# Minibinder variants against the GlcG protein

The target is the GlcG protein from Gammaproteobacteria: MNKTHVQVSLTLDAALVIAQAAISKGNELGVKLNAVVVDSAGNRLVSLREPGAAMPAMDFAEKKAYTAANFKIPTEKWSAVLEGQTVLANGLAQHEKVALFGGGLPVLSEGVVVGAIGVSGGKVAEDIQCAEAGIEALNALA

The starting design is a 66-residue minibinder: SSSSEEDEELLRRYDEFAKKLAKVSLEDEIKMEGKEDMTEEEKERQYQYYLKQLRITVRELYGVPQ

A model of the two together, with the target as the first chain:
């Protein structure tokens, strides 16, 4: 039997690139944001708050990241996925680390989810746009 | 037995949910990584990767605790 396994996850440096780019995009949009990047298991690697970001947005940023990492979908997709799924939706809503609305995105490398980013503090569309900018910044560093 | 039938129906619902999530995961990968040119074989391989992981996650959420 195999006693160990390999798990591919973001490095701290990669997580910093994602989070900083998301914050910078927020500043371009005139929105003060919180950005959290987690590893493939949903453990926090980076948590950045632009001073002036709305409370309690840090908590939601982390929940969005955790959710995206573990369920491997953008958190904006939950409304469609859970349509007509009341029992499953109620189970998820009770989980203290889950957020079921937009602003969380999985981060992929070579077809594997290696972590996720969560953004909060703006409108949902702004949170998503900034999370996307974070991932784009990492992917541009190839 | 009715107990066995209820267990099979519950597992079916969890599996359908995991499959739905896996389809969304694949769609997101294609969109976010610009992979519109994936072959059907490559899509199936990625779908199975997502499905394997999501079956575990969904069963842990609604199944036996740690």

All structures and binding outcomes here are computed predictions rather than measurements.

## Trial 1: Y14L

Tyr14, in the binder's first helix, rests against target Leu88. How does predicted affinity change with Y14L?

It holds about steady, and the starting sequence remains the working design. Leu14 only grazes target Leu88, which suggests that the tyrosine's fuller contact adds little at this stage.

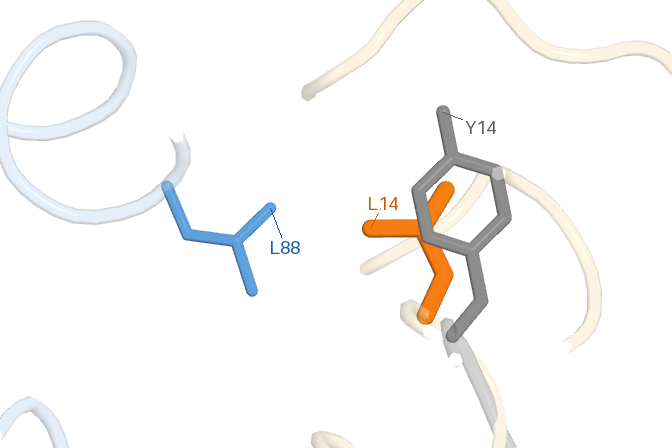
Y14L beside target Leu88, with the old side chain in gray, the new one in orange and the target residue in blue. In every panel, a dashed line is a polar contact in that particular model; a bond that most other predictions lack is treated as absent in the text.

## Trial 2: F17D + M32I + Q53E

In the binder's first helix, Phe17 nestles among target Trp78, Val81, Leu82 and Leu88, while Met32 brushes target Glu132 and Ile135. Gln53, in its second helix, meets target Lys72. Is F17D + M32I + Q53E expected to keep, gain or lose binding?

It is likely to lose a great deal, so the mutations are dropped. No reliable bound arrangement emerges. Burying a charged aspartate in a hydrophobic patch is a plausible cause, though the three effects cannot be separated.

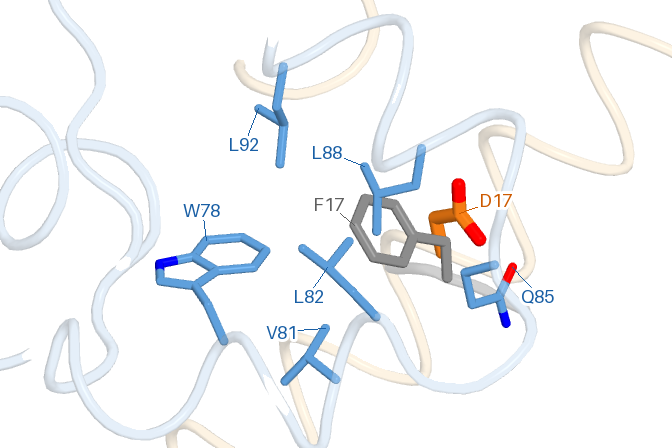
F17D among target Trp78, Val81, Leu82 and Leu88.

## Trial 3: V24W + S25M + D28L

Along the binder's first helix, Val24 touches target Ile73 and Lys77, Ser25 hydrogen-bonds to the backbone of target Lys72, and Asp28 lies against target Pro74. Would you expect V24W + S25M + D28L to destabilise the complex?

Yes, it is likely to be severely destabilised, and the working design stands. The binder cannot be placed with confidence. Tryptophan and methionine may be too bulky here, and methionine lacks serine's hydroxyl, but no mutation is tested alone.

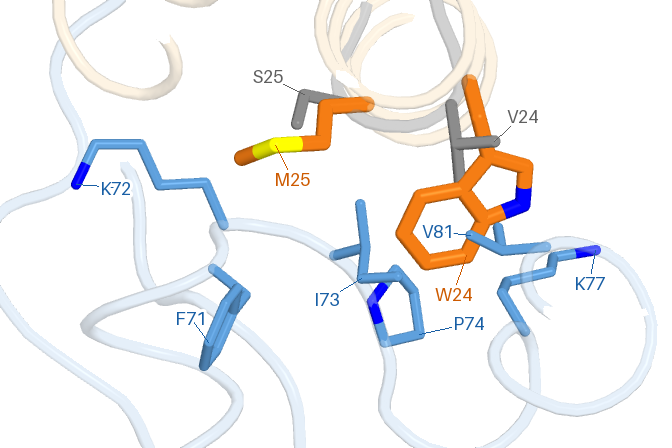
V24W and S25M overlaid on the earlier design's pose, near target Lys72, Ile73, Pro74 and Lys77.

## Trial 4: E33Q

Glu33, in the binder's first helix, hydrogen-bonds to target Asn139. Would E33Q be worth keeping for binding purposes?

Not especially: predicted binding barely changes, and Glu33 stays. Gln33 loses the bond and makes only glancing contact with target Leu108, Ile135 and Asn139, so that bond appears dispensable.

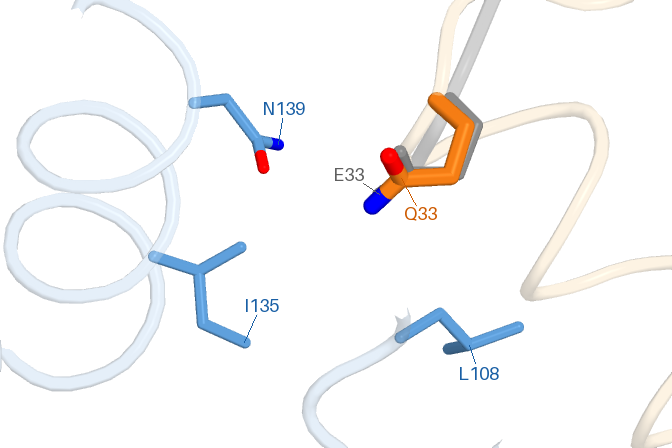
E33Q with target Leu108, Ile135 and Asn139.

## Trial 5: L21Y + E33M + Y49F

In the binder's first helix, Leu21 fits against target Ile73, Trp78 and Val81, and Glu33 bonds to target Asn139. Tyr49, in its second helix, touches target Val112 and hydrogen-bonds to the backbone of target Val113. What is the expected outcome of L21Y + E33M + Y49F?

Binding is probably greatly diminished, and nothing carries forward. There is no dependable model of the new contacts. Tyr21 may crowd a hydrophobic site, although the hydroxyl lost at binder position 49 could also matter.

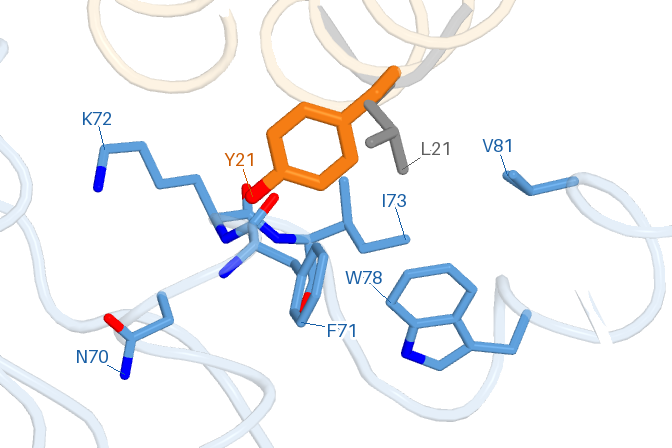
L21Y overlaid on the earlier design's pose, near target Ile73, Trp78 and Val81.

## Trial 6: R13I + M32K + L54F

In the binder's first helix, Arg13 has no lasting target contact and Met32 skims target Glu132 and Ile135. Leu54, in its second helix, leans on target Phe71. Does R13I + M32K + L54F bring stronger binding than the working design?

No, predicted binding weakens sharply, and the variant is set aside. Its position on the target is uncertain. A rigid phenylalanine might fit poorly against target Phe71, but the other mutations could share the blame.

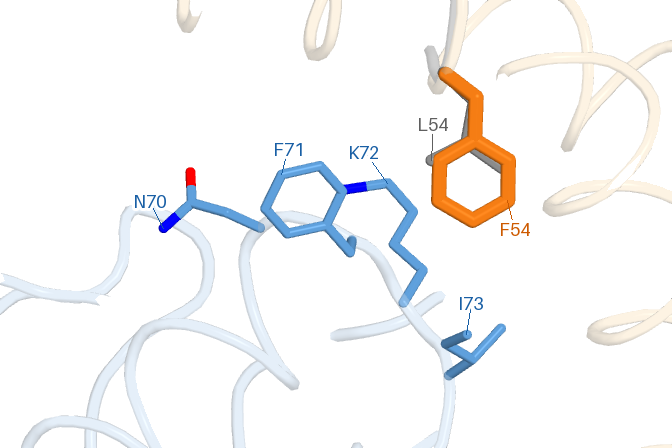
L54F beside target Asn70, Phe71, Lys72 and Ile73.

## Trial 7: L61H

Leu61, in the binder's second helix, contacts target Phe71, Leu92 and His95. What change in predicted affinity results from L61H?

Predicted affinity rises, and L61H enters the working design. His61 still touches target Phe71 and His95, gives up target Leu92, and now both contacts and hydrogen-bonds to target Tyr66. Nearby, binder Thr57 gains a bond to the backbone of target Asn70 and binder Tyr62 reaches target Gly91, while binder Leu21 parts from target Val81. Histidine probably suits this partly polar site because its ring offers both a flat packing surface and nitrogens for hydrogen bonding.

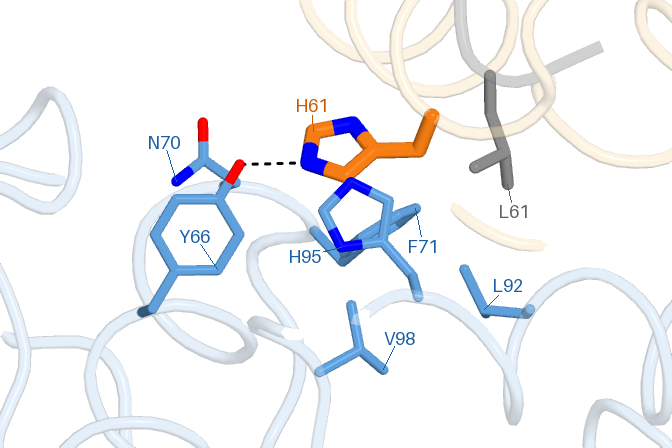
L61H among target Tyr66, Asn70, Phe71, Leu92 and His95.

## Trial 8: F17I + D28N + Q46A

Binder Phe17 occupies the patch around target Trp78 and Leu82, and binder Asp28 touches target Pro74. Gln46, in the binder's second helix, hydrogen-bonds to the backbone of target Gly111. Should F17I + D28N + Q46A keep, gain or lose binding?

A large loss is likely, so the working design is unchanged. No trustworthy complex is predicted. Isoleucine branches close to the backbone and may fit the patch badly, though its effect is not isolated.

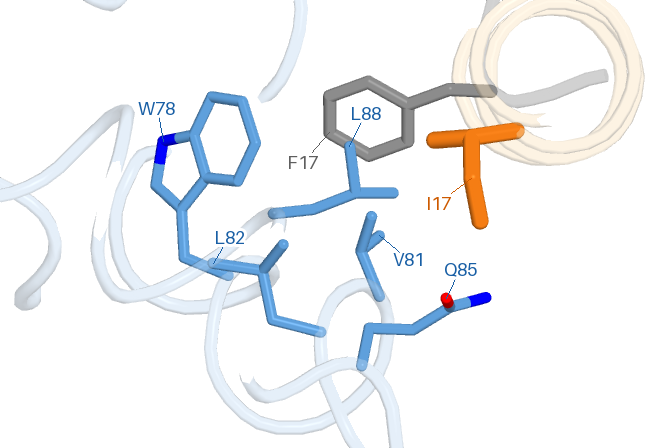
F17I overlaid on the earlier design's pose, near target Trp78, Val81, Leu82 and Leu88.

## Trial 9: Y14I

Tyr14, in the binder's first helix, still lies against target Leu88. Would you expect Y14I to destabilise the complex?

Yes, the complex is likely destabilised, and Tyr14 stays. Ile14 hardly reaches target Leu88. Binder His61 loses its bond to target Tyr66, as does binder Thr57 to target Asn70, although binder Phe17 and His61 gain contact with target Leu92 and binder Glu33 bonds to target Asn139. Leucine also loosened the Leu88 contact, without penalty in the starting design, so the cost here may come from a shift that disturbs the second helix's bonds.

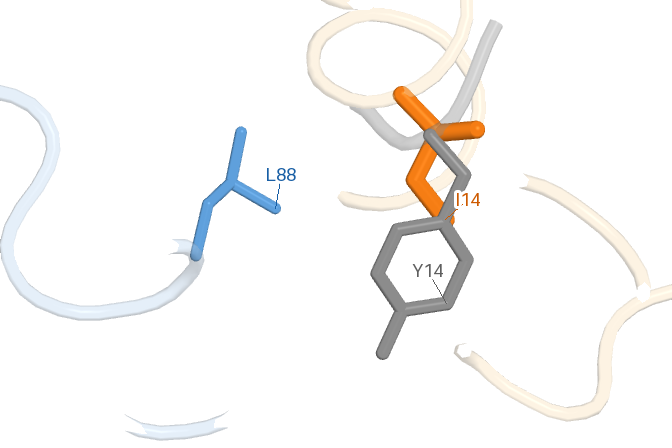
Y14I beside target Leu88.

## Trial 10: L21Y + E29D + K35R

In the binder's first helix, Leu21 touches target Trp78 and Glu29 touches target Leu108. Lys35, in a binder loop, brushes target Gly111. Would L21Y + E29D + K35R be worth keeping?

No, predicted binding declines steeply, and the mutations are discarded. The binder finds no convincing placement. Both variants containing Tyr21 fare badly, suggesting that it is too large or polar for the site, though each carries other mutations.

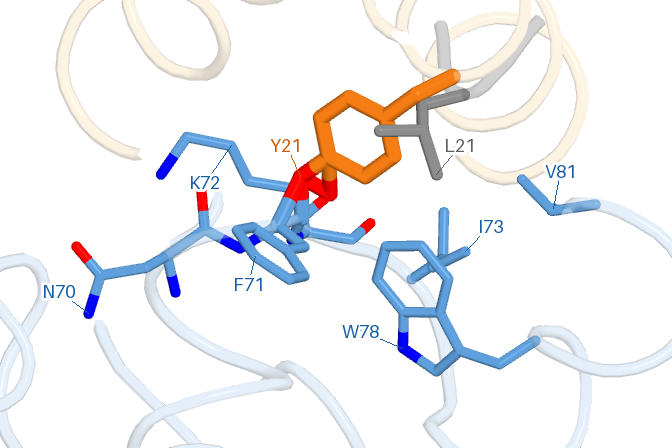
L21Y among target Phe71, Ile73, Trp78 and Val81.

## Trial 11: F17W

Phe17, in the binder's first helix, contacts target Trp78, Val81, Leu82 and Leu88. What binding outcome is expected from F17W?

Binding is probably much diminished, so Phe17 is retained. The bound structure is too uncertain to read, but here one mutation accounts for the loss. Tryptophan's double ring likely needs more room than this patch provides.

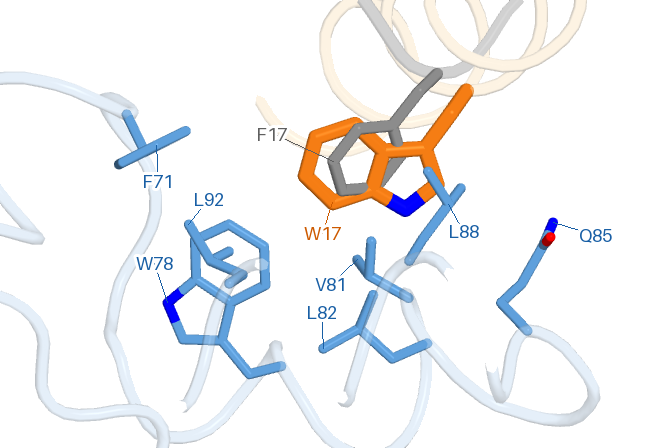
F17W overlaid on the earlier design's pose, near target Trp78, Val81, Leu82 and Leu88.

## Trial 12: F17L + L54F

Binder Phe17 sits in that same hydrophobic patch, while Leu54, on the binder's second helix, meets target Phe71. Does F17L + L54F bind more strongly than the working design?

No, modelled binding is far weaker, and the pair is dropped. Leu17 retains only target Leu82, while Phe54 still meets target Phe71. Binder Lys20 loses its hydrogen bond to the backbone of target Val81, and other contacts rearrange. Reduced packing at one site or added bulk at the other could be responsible; the contacts do not settle which.

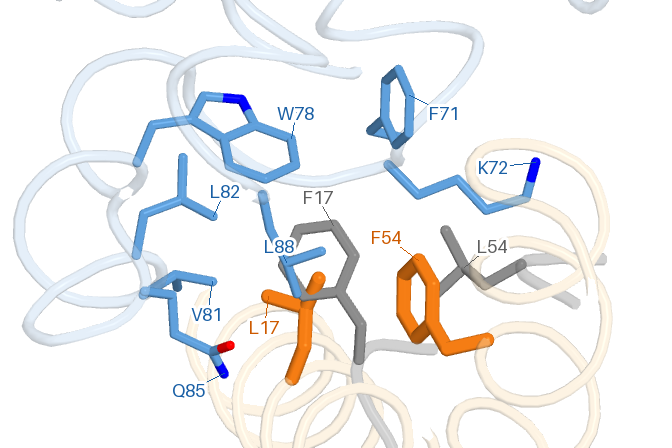
F17L and L54F with target Phe71, Trp78, Val81, Leu82 and Leu88.

## Trial 13: F17L + S25H + D28Y

Along the binder's first helix, Phe17 fills the patch around target Leu82, Ser25 bonds to the backbone of target Lys72, and Asp28 touches target Pro74. How does predicted affinity respond to F17L + S25H + D28Y?

It rises, and all three mutations join the working design. Leu17 touches target Leu82 and Leu88, and His25 preserves the backbone bond. Tyr28 spreads across target Pro74, Pro106 and Leu108 and hydrogen-bonds to the Pro106 backbone. Elsewhere, binder Glu16 gains a bond to target Gln85, while binder Gln46 loses its bond to target Gly111.

Aromatic rings pack well against prolines, making Tyr28 a plausible contributor, though it is not isolated. Leu17 is evidently tolerated here, which casts more suspicion on Phe54 in the previous trial.

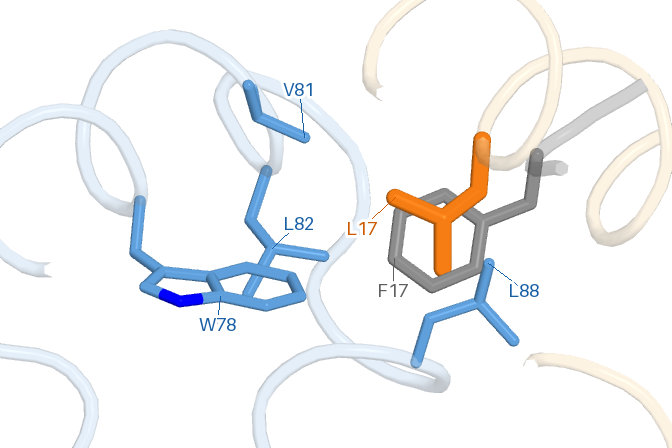
F17L among target Trp78, Val81, Leu82 and Leu88.

## Trial 14: R13L + H25S

In the binder's first helix, Arg13 now touches target Leu88, and His25 bonds to the backbone of target Lys72. Would you expect R13L + H25S to destabilise the complex?

No, it is likely stabilised, and both mutations carry forward. Leu13 rests on target Leu88, and the restored Ser25 keeps the backbone bond. Binder Gln46 regains its bond to target Gly111, and binder Met32 and Tyr50 reach target Leu108 and Lys72 respectively, though the bond to target Gln85 disappears. Leucine is probably a better partner than charged arginine for a hydrophobic neighbour, but the return to compact serine may also help.

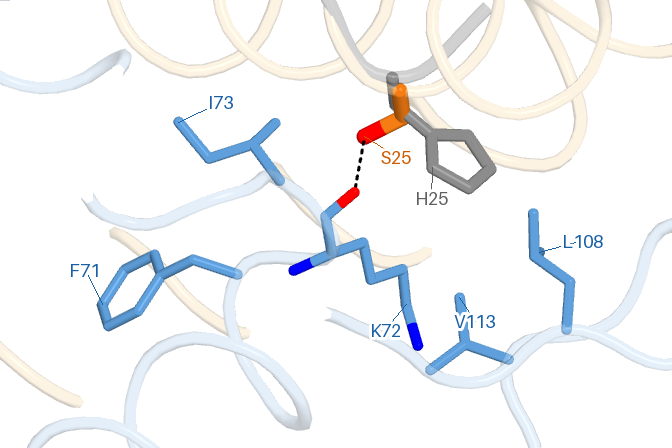
H25S near target Phe71, Lys72 and Ile73.

## Trial 15: Y62L

Tyr62, in the binder's second helix, contacts target Leu88, Gly91 and Leu92 and hydrogen-bonds to the Leu88 backbone. Would Y62L be worth adopting?

Not especially: computed binding is about the same, so Tyr62 stays. Leu62 lets go of target Leu88 but still covers target Gly91 and Leu92, suggesting that nonpolar packing suffices here.

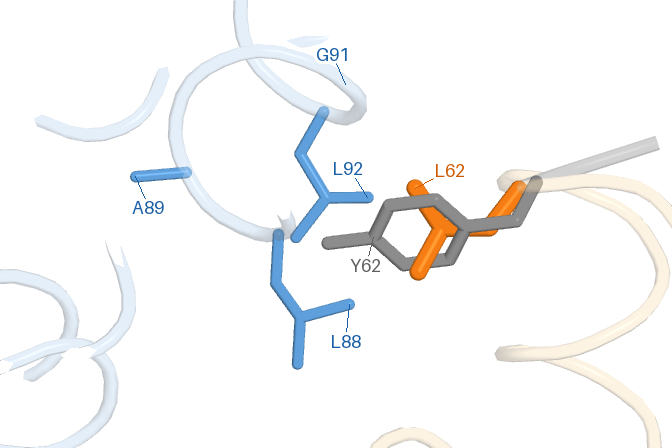
Y62L with target Leu88, Ala89, Gly91 and Leu92.

## Trial 16: S25A + Y28R

In the binder's first helix, Ser25 bonds to the backbone of target Lys72. Binder Tyr28 covers target Pro74, Pro106 and Leu108 and bonds to the Pro106 backbone. What is the expected outcome of S25A + Y28R?

Binding is probably drastically diminished, and the working design stands. No bound pose is reliable. Alanine cannot make serine's side-chain hydrogen bond, and arginine brings charge to a largely nonpolar surface, so either or both could explain the loss.

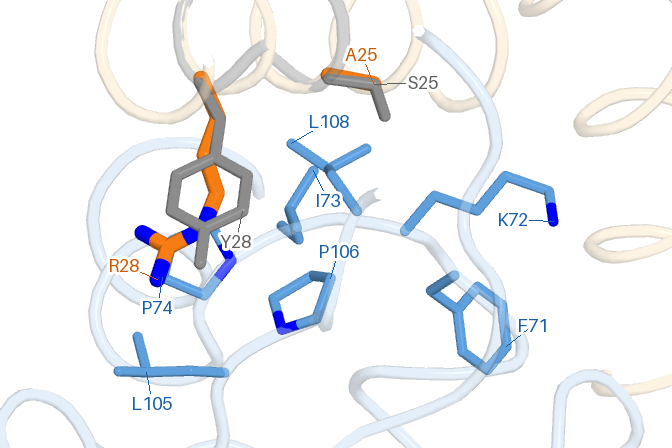
S25A and Y28R overlaid on the earlier design's pose, near target Lys72, Pro74, Pro106 and Leu108.

## R13L + F17L + D28Y + L61H

The best design overall comes from trial 14, with predicted binding far better than that of the start: SSSSEEDEELLRLYDELAKKLAKVSLEYEIKMEGKEDMTEEEKERQYQYYLKQLRITVREHYGVPQ

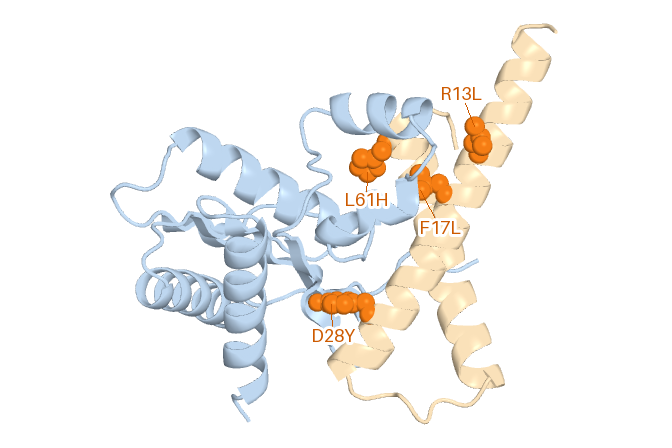
The whole final complex, with the target in pale blue, the binder in pale orange and the side chains that differ from the start as orange spheres.

What does this target want from a binder? Along the binder's first helix, the predictions favor moderately sized hydrophobic side chains: Leu13 beside Tyr14 at target Leu88, Leu21 against target Ile73, Trp78 and Val81, and Val24 against target Ile73 and Lys77. Binder position 17 can accommodate phenylalanine or, in some combinations, leucine.

They also favor rings that combine packing with hydrogen bonding: binder Tyr28 across target Pro74, Pro106 and Leu108, and binder His61 beside target Tyr66 and Phe71. Only His61 has its benefit shown in isolation. Binder position 25 appears to need a side chain that can bond to the backbone of target Lys72, while binder Leu54 and Thr57 cover target Phe71. Binder positions 33 and 62 are more forgiving, accepting glutamine and leucine respectively.

The predictions argue directly against Trp17 and Ile14 in the binder. On the weaker evidence of combined mutations, they also disfavor aspartate or isoleucine at 17, larger aromatics at 21, 24 and 54, and giving up Ser25 and Tyr28 together.